Side-chain swaps in a minibinder for uracil phosphoribosyltransferase

The target is uracil phosphoribosyltransferase from Myxococcus xanthus.

Target sequence: MEFPNCTVVDHPLVKHKLTQMRRVETSTASFRALLQEISLLLAYEALRDLKVREEDIQTPMARTVAPVLDGKKLVLVAIMRAGQGILDGMLQLVPSARVGHIGLYRDPETLSPVEYYYRVPGQLADRDVVVCDPMLATGNSAVAALQRLKKSKPGSLRFVCLLACPEGLTNLREHHPDVHVYTAAIDERLDEHGYILPGLGDAGDRLFGTK

Starting binder sequence: SRKVLLDLGLDLIFELHAISGNYDFDNYIDEFIREGKNAKNPKQFVRNLIKKLEKLVAKLPPDDSRKAEKAVARTKRKVESQ

This is the structural model for those sequences.
Amino acid sequence: MEFPNCTVVDHPLVKHKLTQMRRVETSTASFRALLQEISLLLAYEALRDLKVREEDIQTPMARTVAPVLDGKKLVLVAIMRAGQGILDGMLQLVPSARVGHIGLYRDPETLSPVEYYYRVPGQLADRDVVVCDPMLATGNSAVAALQRLKKSKPGSLRFVCLLACPEGLTNLREHHPDVHVYTAAIDERLDEHGYILPGLGDAGDRLFGTK
Amino acid sequence: SRKVLLDLGLDLIFELHAISGNYDFDNYIDEFIREGKNAKNPKQFVRNLIKKLEKLVAKLPPDDSRKAEKAVARTKRKVESQ
């Protein structure tokens, strides 16, 4: 299956860190640290096309012209609760970014995402927006979050996850073909309970130390 | 309203995480959502959350604790005005 709207970040350090996160014996503390580290690397690749402008600066040695990011500050939006782990890592790379949070839970009756929280920076027009969640499994939460954000007409919209699968990527492409996905891997499939296989378990539980 | 009060609680959790980087604040999210939607007294429910968060704030490094205490106080005022 080919996904032209998805980039798999093909770096040895990303591959290595993902493998460590997959290990069943990796502690909560190590999982958190690895997620922050790998998220920084994913953000580096996902943000490759940000615009720059030239600015006059003073170094300790001389005045010169050097590039800085152009335009309004980046907006990073986490799908809670597990998206917080990616958000923390991305903020290490871009500490000036503005932050939003979207809270969704799965309604046990309808199996559809239900928004319980929505707080994003105002005036998303002209802003680059990155939405993050460790897992793009069924894709239902990502699709709902992206739809909600599109009501604010962001300047651009892209999605960063740790793991994706064909089912989630297909779902996202059907509903949001304009949104590019950056991930560390595309795993084989979903199981009957909606977990990615081979996966790494429930990212939220591993991040928060819950069972 | 219930939604406004619950949003104030979540606003505070996310703000305390931003100040401290401490995931112990975020551990209250699932419980808060599960119990908050059916709480008989949403205002008291959020007050109880704030008391739990204050115990964690007291354990933070002094600079973070000072910033966090200001955030808690602001949220308390917003909750009482509802």
């Amino acid at each position: 299956m080919e996904f032209p709207n998805c980039t798999v970040v093909d770096h040895p350090l990303v591959k290595h860190k993902l493998t460590q996160m997959r290990r069943v014996e990796t502690s909560t503390a190590s999982f958190r640290a690895l997620l922050q580290e790998i998220s920084l690397l994913l953000a580096y690749e996902a943000l490759r096309d940000l615009k720059v402008r030239e600015e006059d600066i003073q170094t300790p040695m001389a005045r010169t012209v050097a590039p800085v990011l152009d335009g309004k500050k980046l907006v990073l939006v986490a799908i809670m609760r597990a998206g917080q782990g990616i958000l923390d890592g991305m903020l290490q790379l871009v500490p000036s970014a503005r932050v939003g949070h979207i809270g969704l839970y799965r309604d046990p009756e309808t199996l559809s995402p239900v928004e319980y929280y929505y707080r994003v920076p105002g005036q998303l027009a002209d802003r680059d927006v990155v939405v993050c969640d460790p897992m793009l499994a069924t894709g239902n939460s990502a699709v709902a979050a992206l739809q909600r954000l599109k009501k604010s007409k962001p300047g651009s919209l892209r999605f960063v996850c740790l793991l994706a699968c064909p089912e989630g990527l297909t779902n996202l492409r059907e509903h949001h073909p304009d949104v590019h996905v950056y991930t560390a891997a595309i795993d084989e499939r979903l199981d009957e309970h909606g977990y990615i296989l081979p996966g790494l378990g429930d990212a939220g539980d591993r991040l928060f130390g819950t069972k | 309203s219930r939604k406004v009060l619950l949003d104030l609680g979540l606003d505070l959790i996310f703000e305390l995480h931003a100040i401290s980087g401490n995931y112990d604040f975020d551990n209250y999210i699932d419980e808060f959502i599960r119990e908050g939607k059916n709480a008989k007294n949403p205002k008291q429910f959020v007050r109880n959350l704030i008391k739990k968060l204050e115990k964690l704030v007291a354990k933070l490094p002094p600079d973070d604790s000072r910033k966090a205490e200001k955030a808690v106080a602001r949220t308390k005022r917003k909750v009482e005005s509802q």

Every structure here is computed, and every effect on binding is read from those predicted complexes rather than measured.

What happens when the binder takes D11→W, H17→T and D26→Y together? D11 forms a hydrogen bond with the target's Y117 and a salt bridge with its R119, H17 hydrogen-bonds to target Q84 and D88, and D26 rests against target F208. This variant is far less likely to bind, by the model, which cannot place it reliably. Losing the polar contacts may be responsible, but no single swap can be blamed.

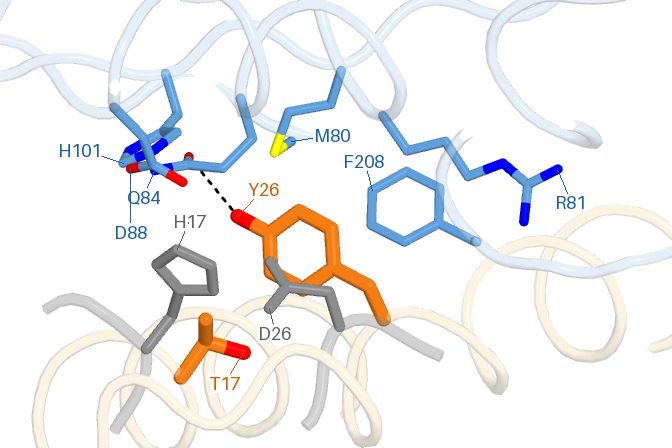
The binder's D26→Y and H17→T, with old side chains in gray and new ones in orange, near target Q84, D88 and F208 in blue. Each close-up shows one of several predicted models, with close polar atoms joined by dashes; a bond that most other predictions lack is treated as absent in the text.

What if D26→Y, beside target F208, is paired with D30→Q, which replaces the salt-bridge partner of target R81? Predicted binding hardly changes, so the starting design remains the parent, the best design so far. Y26 adds contact with target M80 and a hydrogen bond to target Q84, while Q30 touches R81 without the charge pairing. Gain and loss may cancel, or both may be minor.

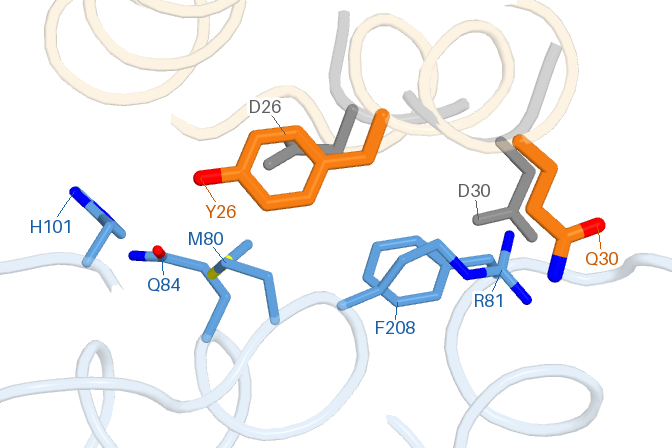
D26→Y and D30→Q beside target M80, R81, Q84 and F208.

The binder's F14, on its first helix, lies against target M80, H101 and Y117. What does F14→H do? The variant is predicted to bind about as well as the parent and is not kept. Histidine meets the same neighbours and adds a hydrogen bond to Y117, which perhaps only repays the cost of drawing a polar ring out of water.

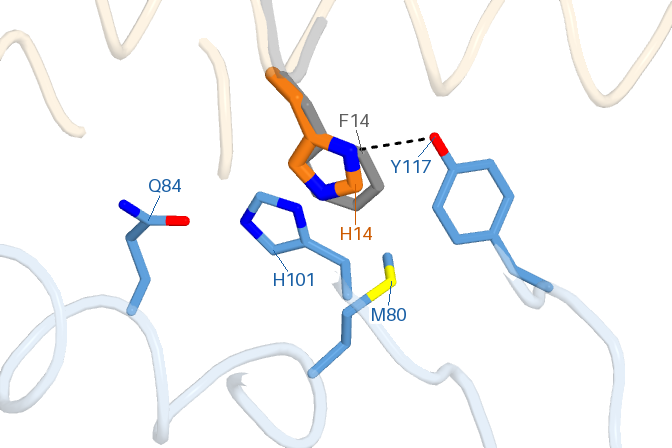
F14→H among target M80, H101 and Y117.

How about H17→R, where the binder's histidine hydrogen-bonds to target Q84 and D88? The swap is predicted to weaken binding greatly. Arginine forms a salt bridge with D88 and still touches Q84, though without the hydrogen bond. The site may suit a compact ring better than a long, flexible chain, even one of complementary charge.

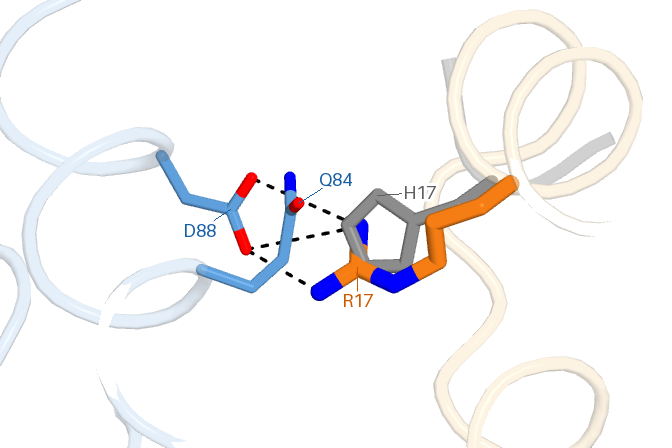
H17→R with target Q84 and D88.

On the binder's second helix, Y23 lies against target R32, L207 and F208 and hydrogen-bonds to target D88, N27 grazes F208, and D30 pairs with target R81. What follows from Y23→Q, N27→M and D30→N? Together they are expected to hurt badly. Q23 retains R32 and D88 but loses L207 and F208, M27 makes only glancing contact, and N30 gives up the salt bridge. Uncovering the hydrophobic patch is a plausible cause, though it is not isolated here.

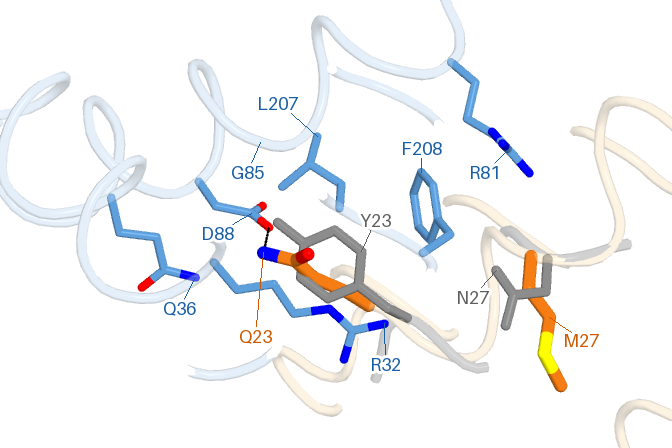
Y23→Q and N27→M near target R32, R81, D88, L207 and F208.

What does F14→L do to the binder's fit against target M80, H101 and Y117? It is predicted to strengthen binding, and this variant becomes the parent. Leucine keeps those neighbours, and the binder's I29 now reaches target M80 and R81. A branched aliphatic side chain may fit here better than either ring, letting the adjoining helix settle closer.

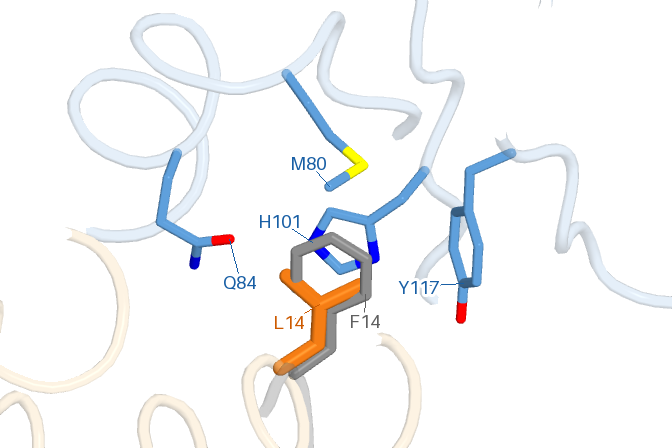
F14→L among target M80, H101 and Y117.

In this parent, I29 touches target M80 and R81, while K37 leans on target Y105 and hydrogen-bonds to it. Where do I29→V and K37→M lead? Predicted binding stays level, and the parent is retained. Both new side chains keep their neighbours and reach target Y116, but methionine gives up the hydrogen bond, possibly an even trade.

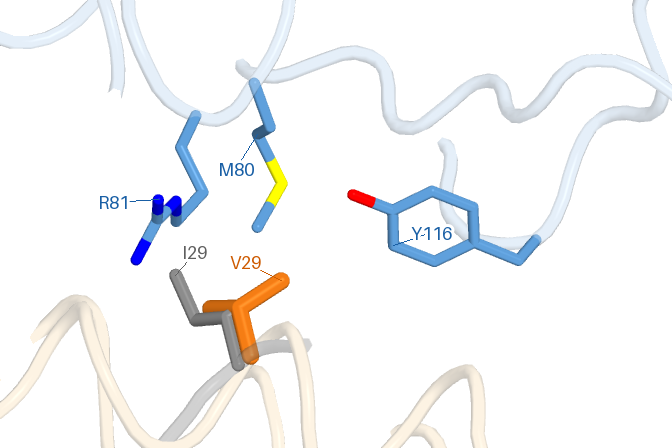
I29→V beside target M80, R81 and Y116.

What of D11→V, D30→W and I33→F? The binder's D11 engages target Y117 and R119, its D30 pairs with target R81, and its I33 touches target Y116. By the model, binding becomes much less likely, and no dependable arrangement of the complex emerges. Removing the acids that face the arginines could explain it, as could the added bulk, but there are no reliable contacts to check.

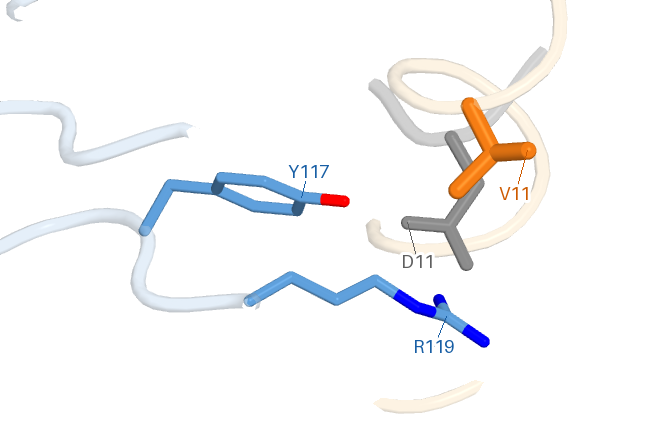
D11→V with target Y117 and R119.

How does I29→V fare alone, trimming the binder side chain that meets target M80 and R81? It is expected to make little difference and is set aside. Valine holds those contacts and adds target Y116, which suggests that isoleucine's extra carbon is dispensable.

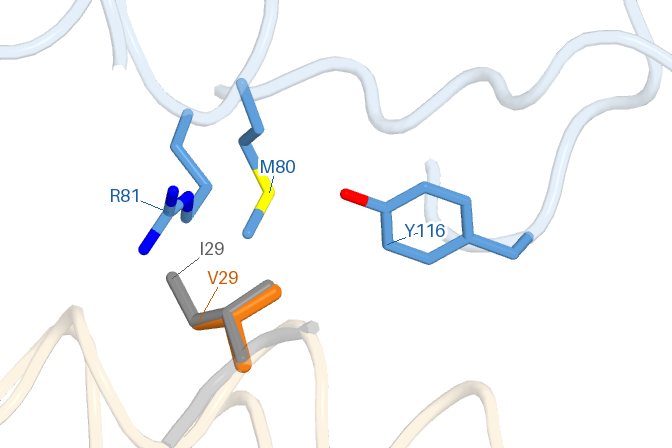
I29→V near target M80, R81 and Y116.

What would you expect from Y23→V, D30→E and K37→R? The binder's Y23 contacts target R32, D88, L207 and F208, while D30 pairs with target R81 and K37 hydrogen-bonds to target Y105. This variant is predicted to bind far more weakly. E30 and R37 preserve the old interactions, whereas V23 reaches only R32. Suspicion therefore falls on the missing aromatic ring, although the other swaps may contribute.

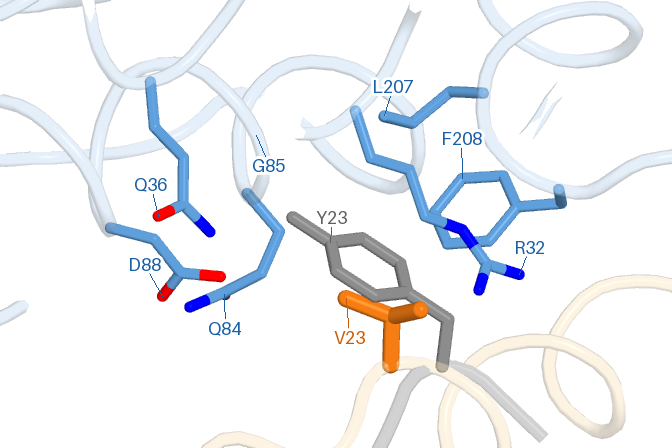
Y23→V near target R32, D88, L207 and F208.

And K37→M by itself, replacing the binder lysine that hydrogen-bonds to target Y105? The model finds binding about as likely as before, so the parent stands. Methionine lies against both Y105 and target Y116, and this nonpolar contact with the rings may just compensate for the lost bond.

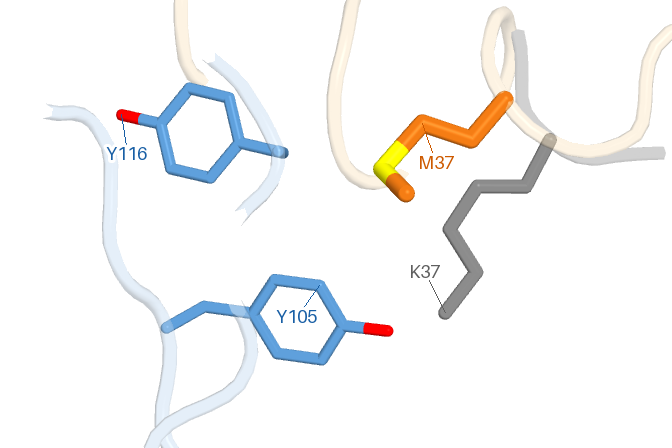
K37→M beside target Y105 and Y116.

The binder's I33 sits in the second helix, against target Y116. What does I33→P bring? It is predicted to weaken binding. Proline still touches Y116, but elsewhere the binder's L14 loses target M80. Proline lacks the backbone hydrogen that helices use for bonding, so in this parent it may shift the helix unfavorably.

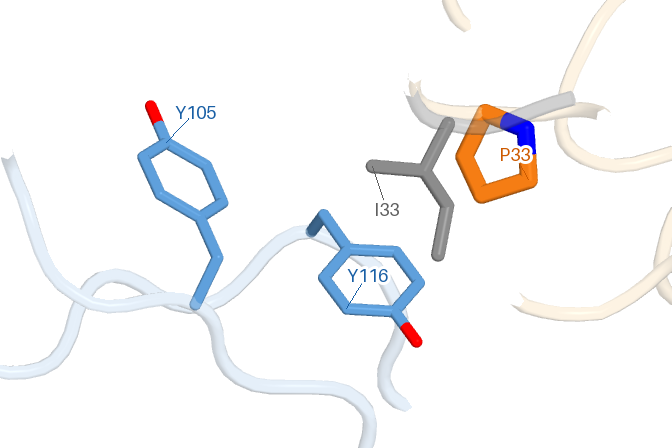
I33→P beside target Y105 and Y116.

What comes of combining D26→L, K37→M and N38→K? The binder's D26 touches target F208, K37 bonds to target Y105, and N38 has no consistent partner. The variant is predicted to bind slightly more tightly and becomes the parent. L26 meets target Q84 as well as F208, M37 spans target Y105 and Y116, and K38 stays free, while the binder's N27 gains a hydrogen bond to target R81. Leucine plausibly suits the face of F208 better than an acid does, but the credit belongs to the set.

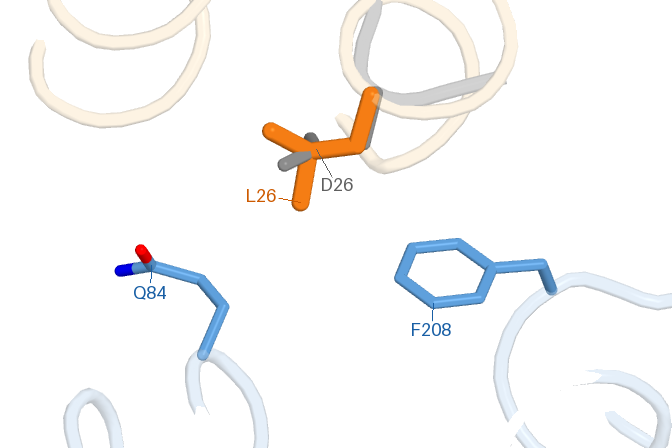
D26→L with target Q84 and F208.

Now the binder's L14 touches target M80, H101 and Y117, and its I33 touches target Y105 and Y116. How do L14→F and I33→F play out? They are expected to hurt. The rings keep the same neighbours, but the binder's N27 loses its bond to target R81 and its I29 loses target M80. Extra bulk may hold the second helix away, in keeping with the earlier preference for leucine at 14.

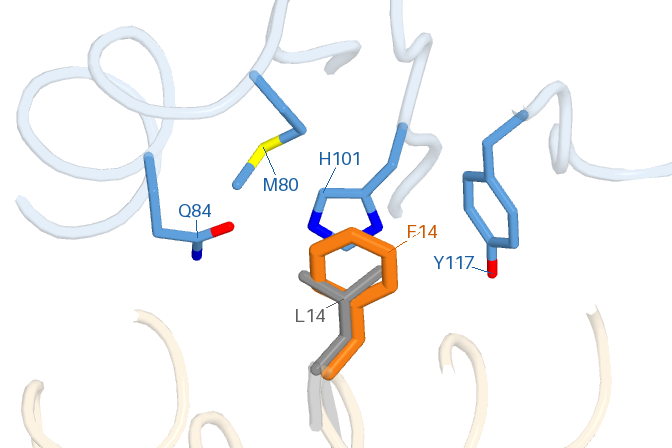
L14→F among target M80, H101 and Y117.

What about D11→Y, D30→Y and M37→F? The binder's D11 bonds with target Y117 and R119, D30 pairs with target R81, and M37 spans target Y105 and Y116. Weaker binding is predicted. Y11 merely rests on R119, Y30 exchanges the salt bridge for a hydrogen bond to R81, and F37 loses Y105. Lost charge pairing and poorer coverage of the tyrosines could each play a part.

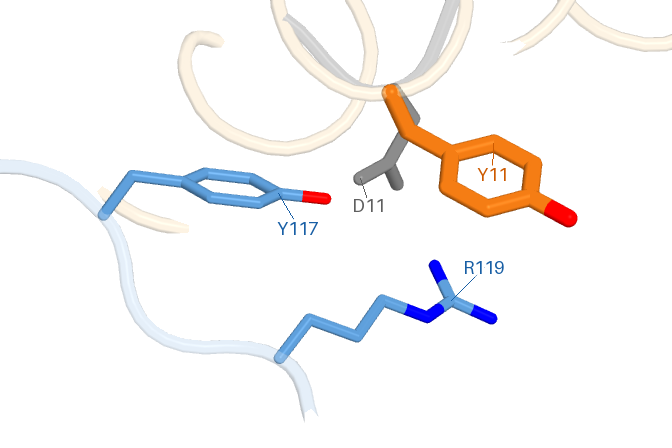
D11→Y with target Y117 and R119.

In the present parent, I29 touches target M80 and Y116. What does I29→V do in this setting? Predicted binding is essentially unchanged, and the parent stays. Valine adds target R81 while the binder's M37 slips off Y116, so the contacts seem simply to be redistributed.

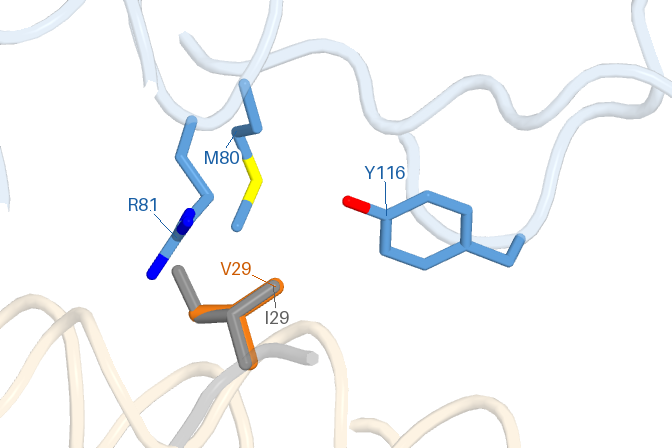
I29→V with target M80, R81 and Y116.

What if I29→V, next to target M80 and Y116, comes with I33→P, next to target Y105 and Y116? The pair is expected to help slightly and is carried forward. V29 adds target R81, P33 retains both tyrosines, and the binder's F32 now reaches Y116. Valine alone was neutral and proline alone was unfavorable in an earlier parent, so proline's effect on the helix probably depends on its surroundings.

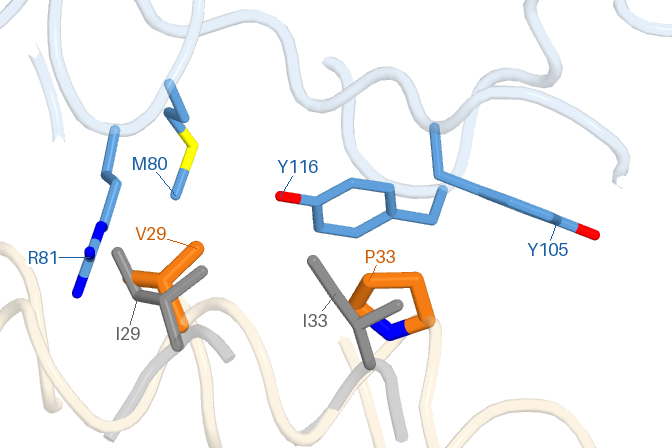
I29→V and I33→P near target M80, R81, Y105 and Y116.

The binder's P33 and M37 both lie against target Y105 and Y116. Where do P33→V and M37→F take the design? It is predicted to bind more weakly than the parent. V33 keeps both tyrosines, but F37 misses Y105 and the binder's F32 leaves Y116. A rigid ring at 37 may follow this surface less well than a flexible chain, though removing proline could matter too.

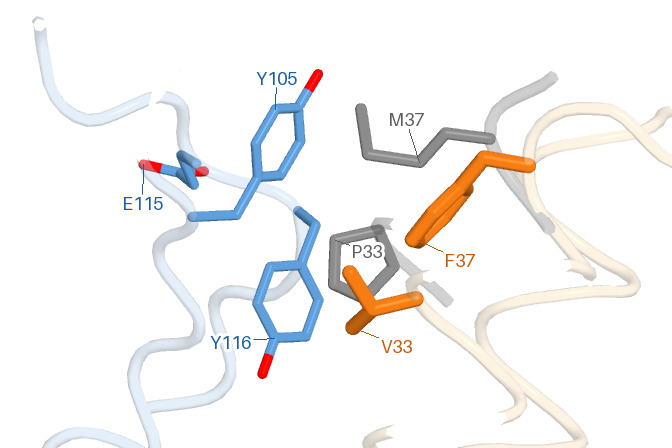
P33→V and M37→F near target Y105, E115 and Y116.

What is the effect of Y23→F and L26→N? The binder's Y23 touches target R32, G85, L207 and F208 and hydrogen-bonds to target D88, while L26 meets target Q84 and F208. Binding is predicted to be much the same, and the swaps are not kept. F23 loses the hydrogen bond but holds the other contacts and adds Q84, while N26 keeps only F208. The ring at 23 appears to matter more than its hydroxyl.

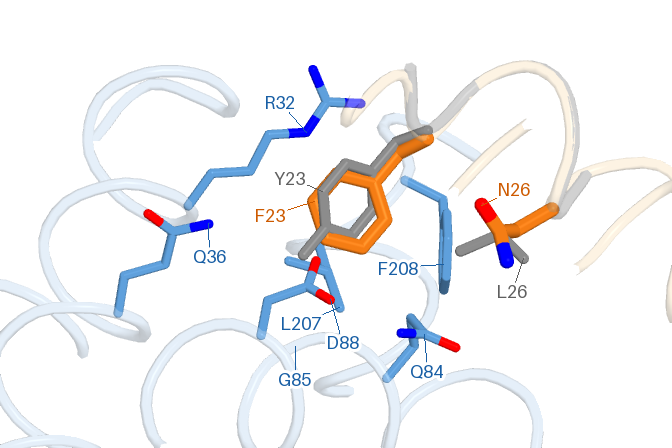
Y23→F and L26→N near target R32, Q84, D88, L207 and F208.

The best design overall carries F14→L, D26→L, I29→V, I33→P, K37→M and N38→K, and is predicted to bind far more tightly than the starting one.

Its sequence: SRKVLLDLGLDLILELHAISGNYDFLNYVDEFPREGMKAKNPKQFVRNLIKKLEKLVAKLPPDDSRKAEKAVARTKRKVESQ

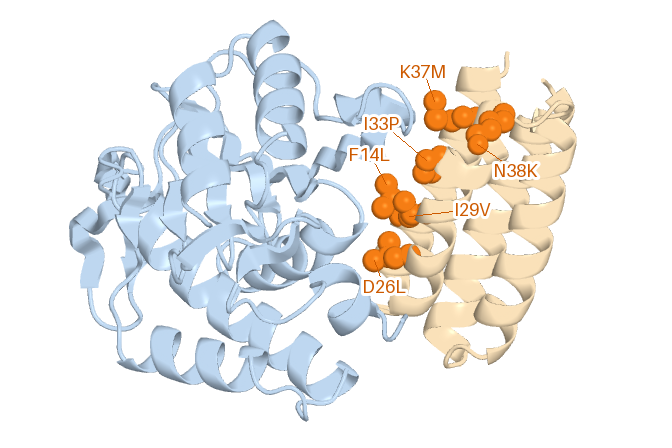
The whole final complex, with the target in pale blue, the binder in pale orange and the side chains that differ from the start as orange spheres.

What, then, does this target want from a binder? On the first helix, the predictions favor leucine at 14 against target M80, H101 and Y117, and histidine over arginine at 17, facing target Q84 and D88. Both preferences rest on single swaps. They also appear to favor aspartate at 11 for target Y117 and R119, although it was only ever replaced alongside other residues.

On the second helix, where the evidence comes mostly from combined swaps, the predictions favor an aromatic ring at 23 over target L207 and F208. Modest nonpolar side chains suit 29, beside target M80 and R81, and 33 and 37, along target Y105 and Y116. The best design has leucine at 26 and aspartate at 30, but some alternatives are tolerated at each, and proline at 33 is favored only in context.

The predictions argue against removing the ring at 23, replacing the acids at 11 and 30 together, and placing phenylalanine at 33 or 37. They also give no automatic reward for a new hydrogen bond or salt bridge, since the side chain that makes it seems to need the shape to match.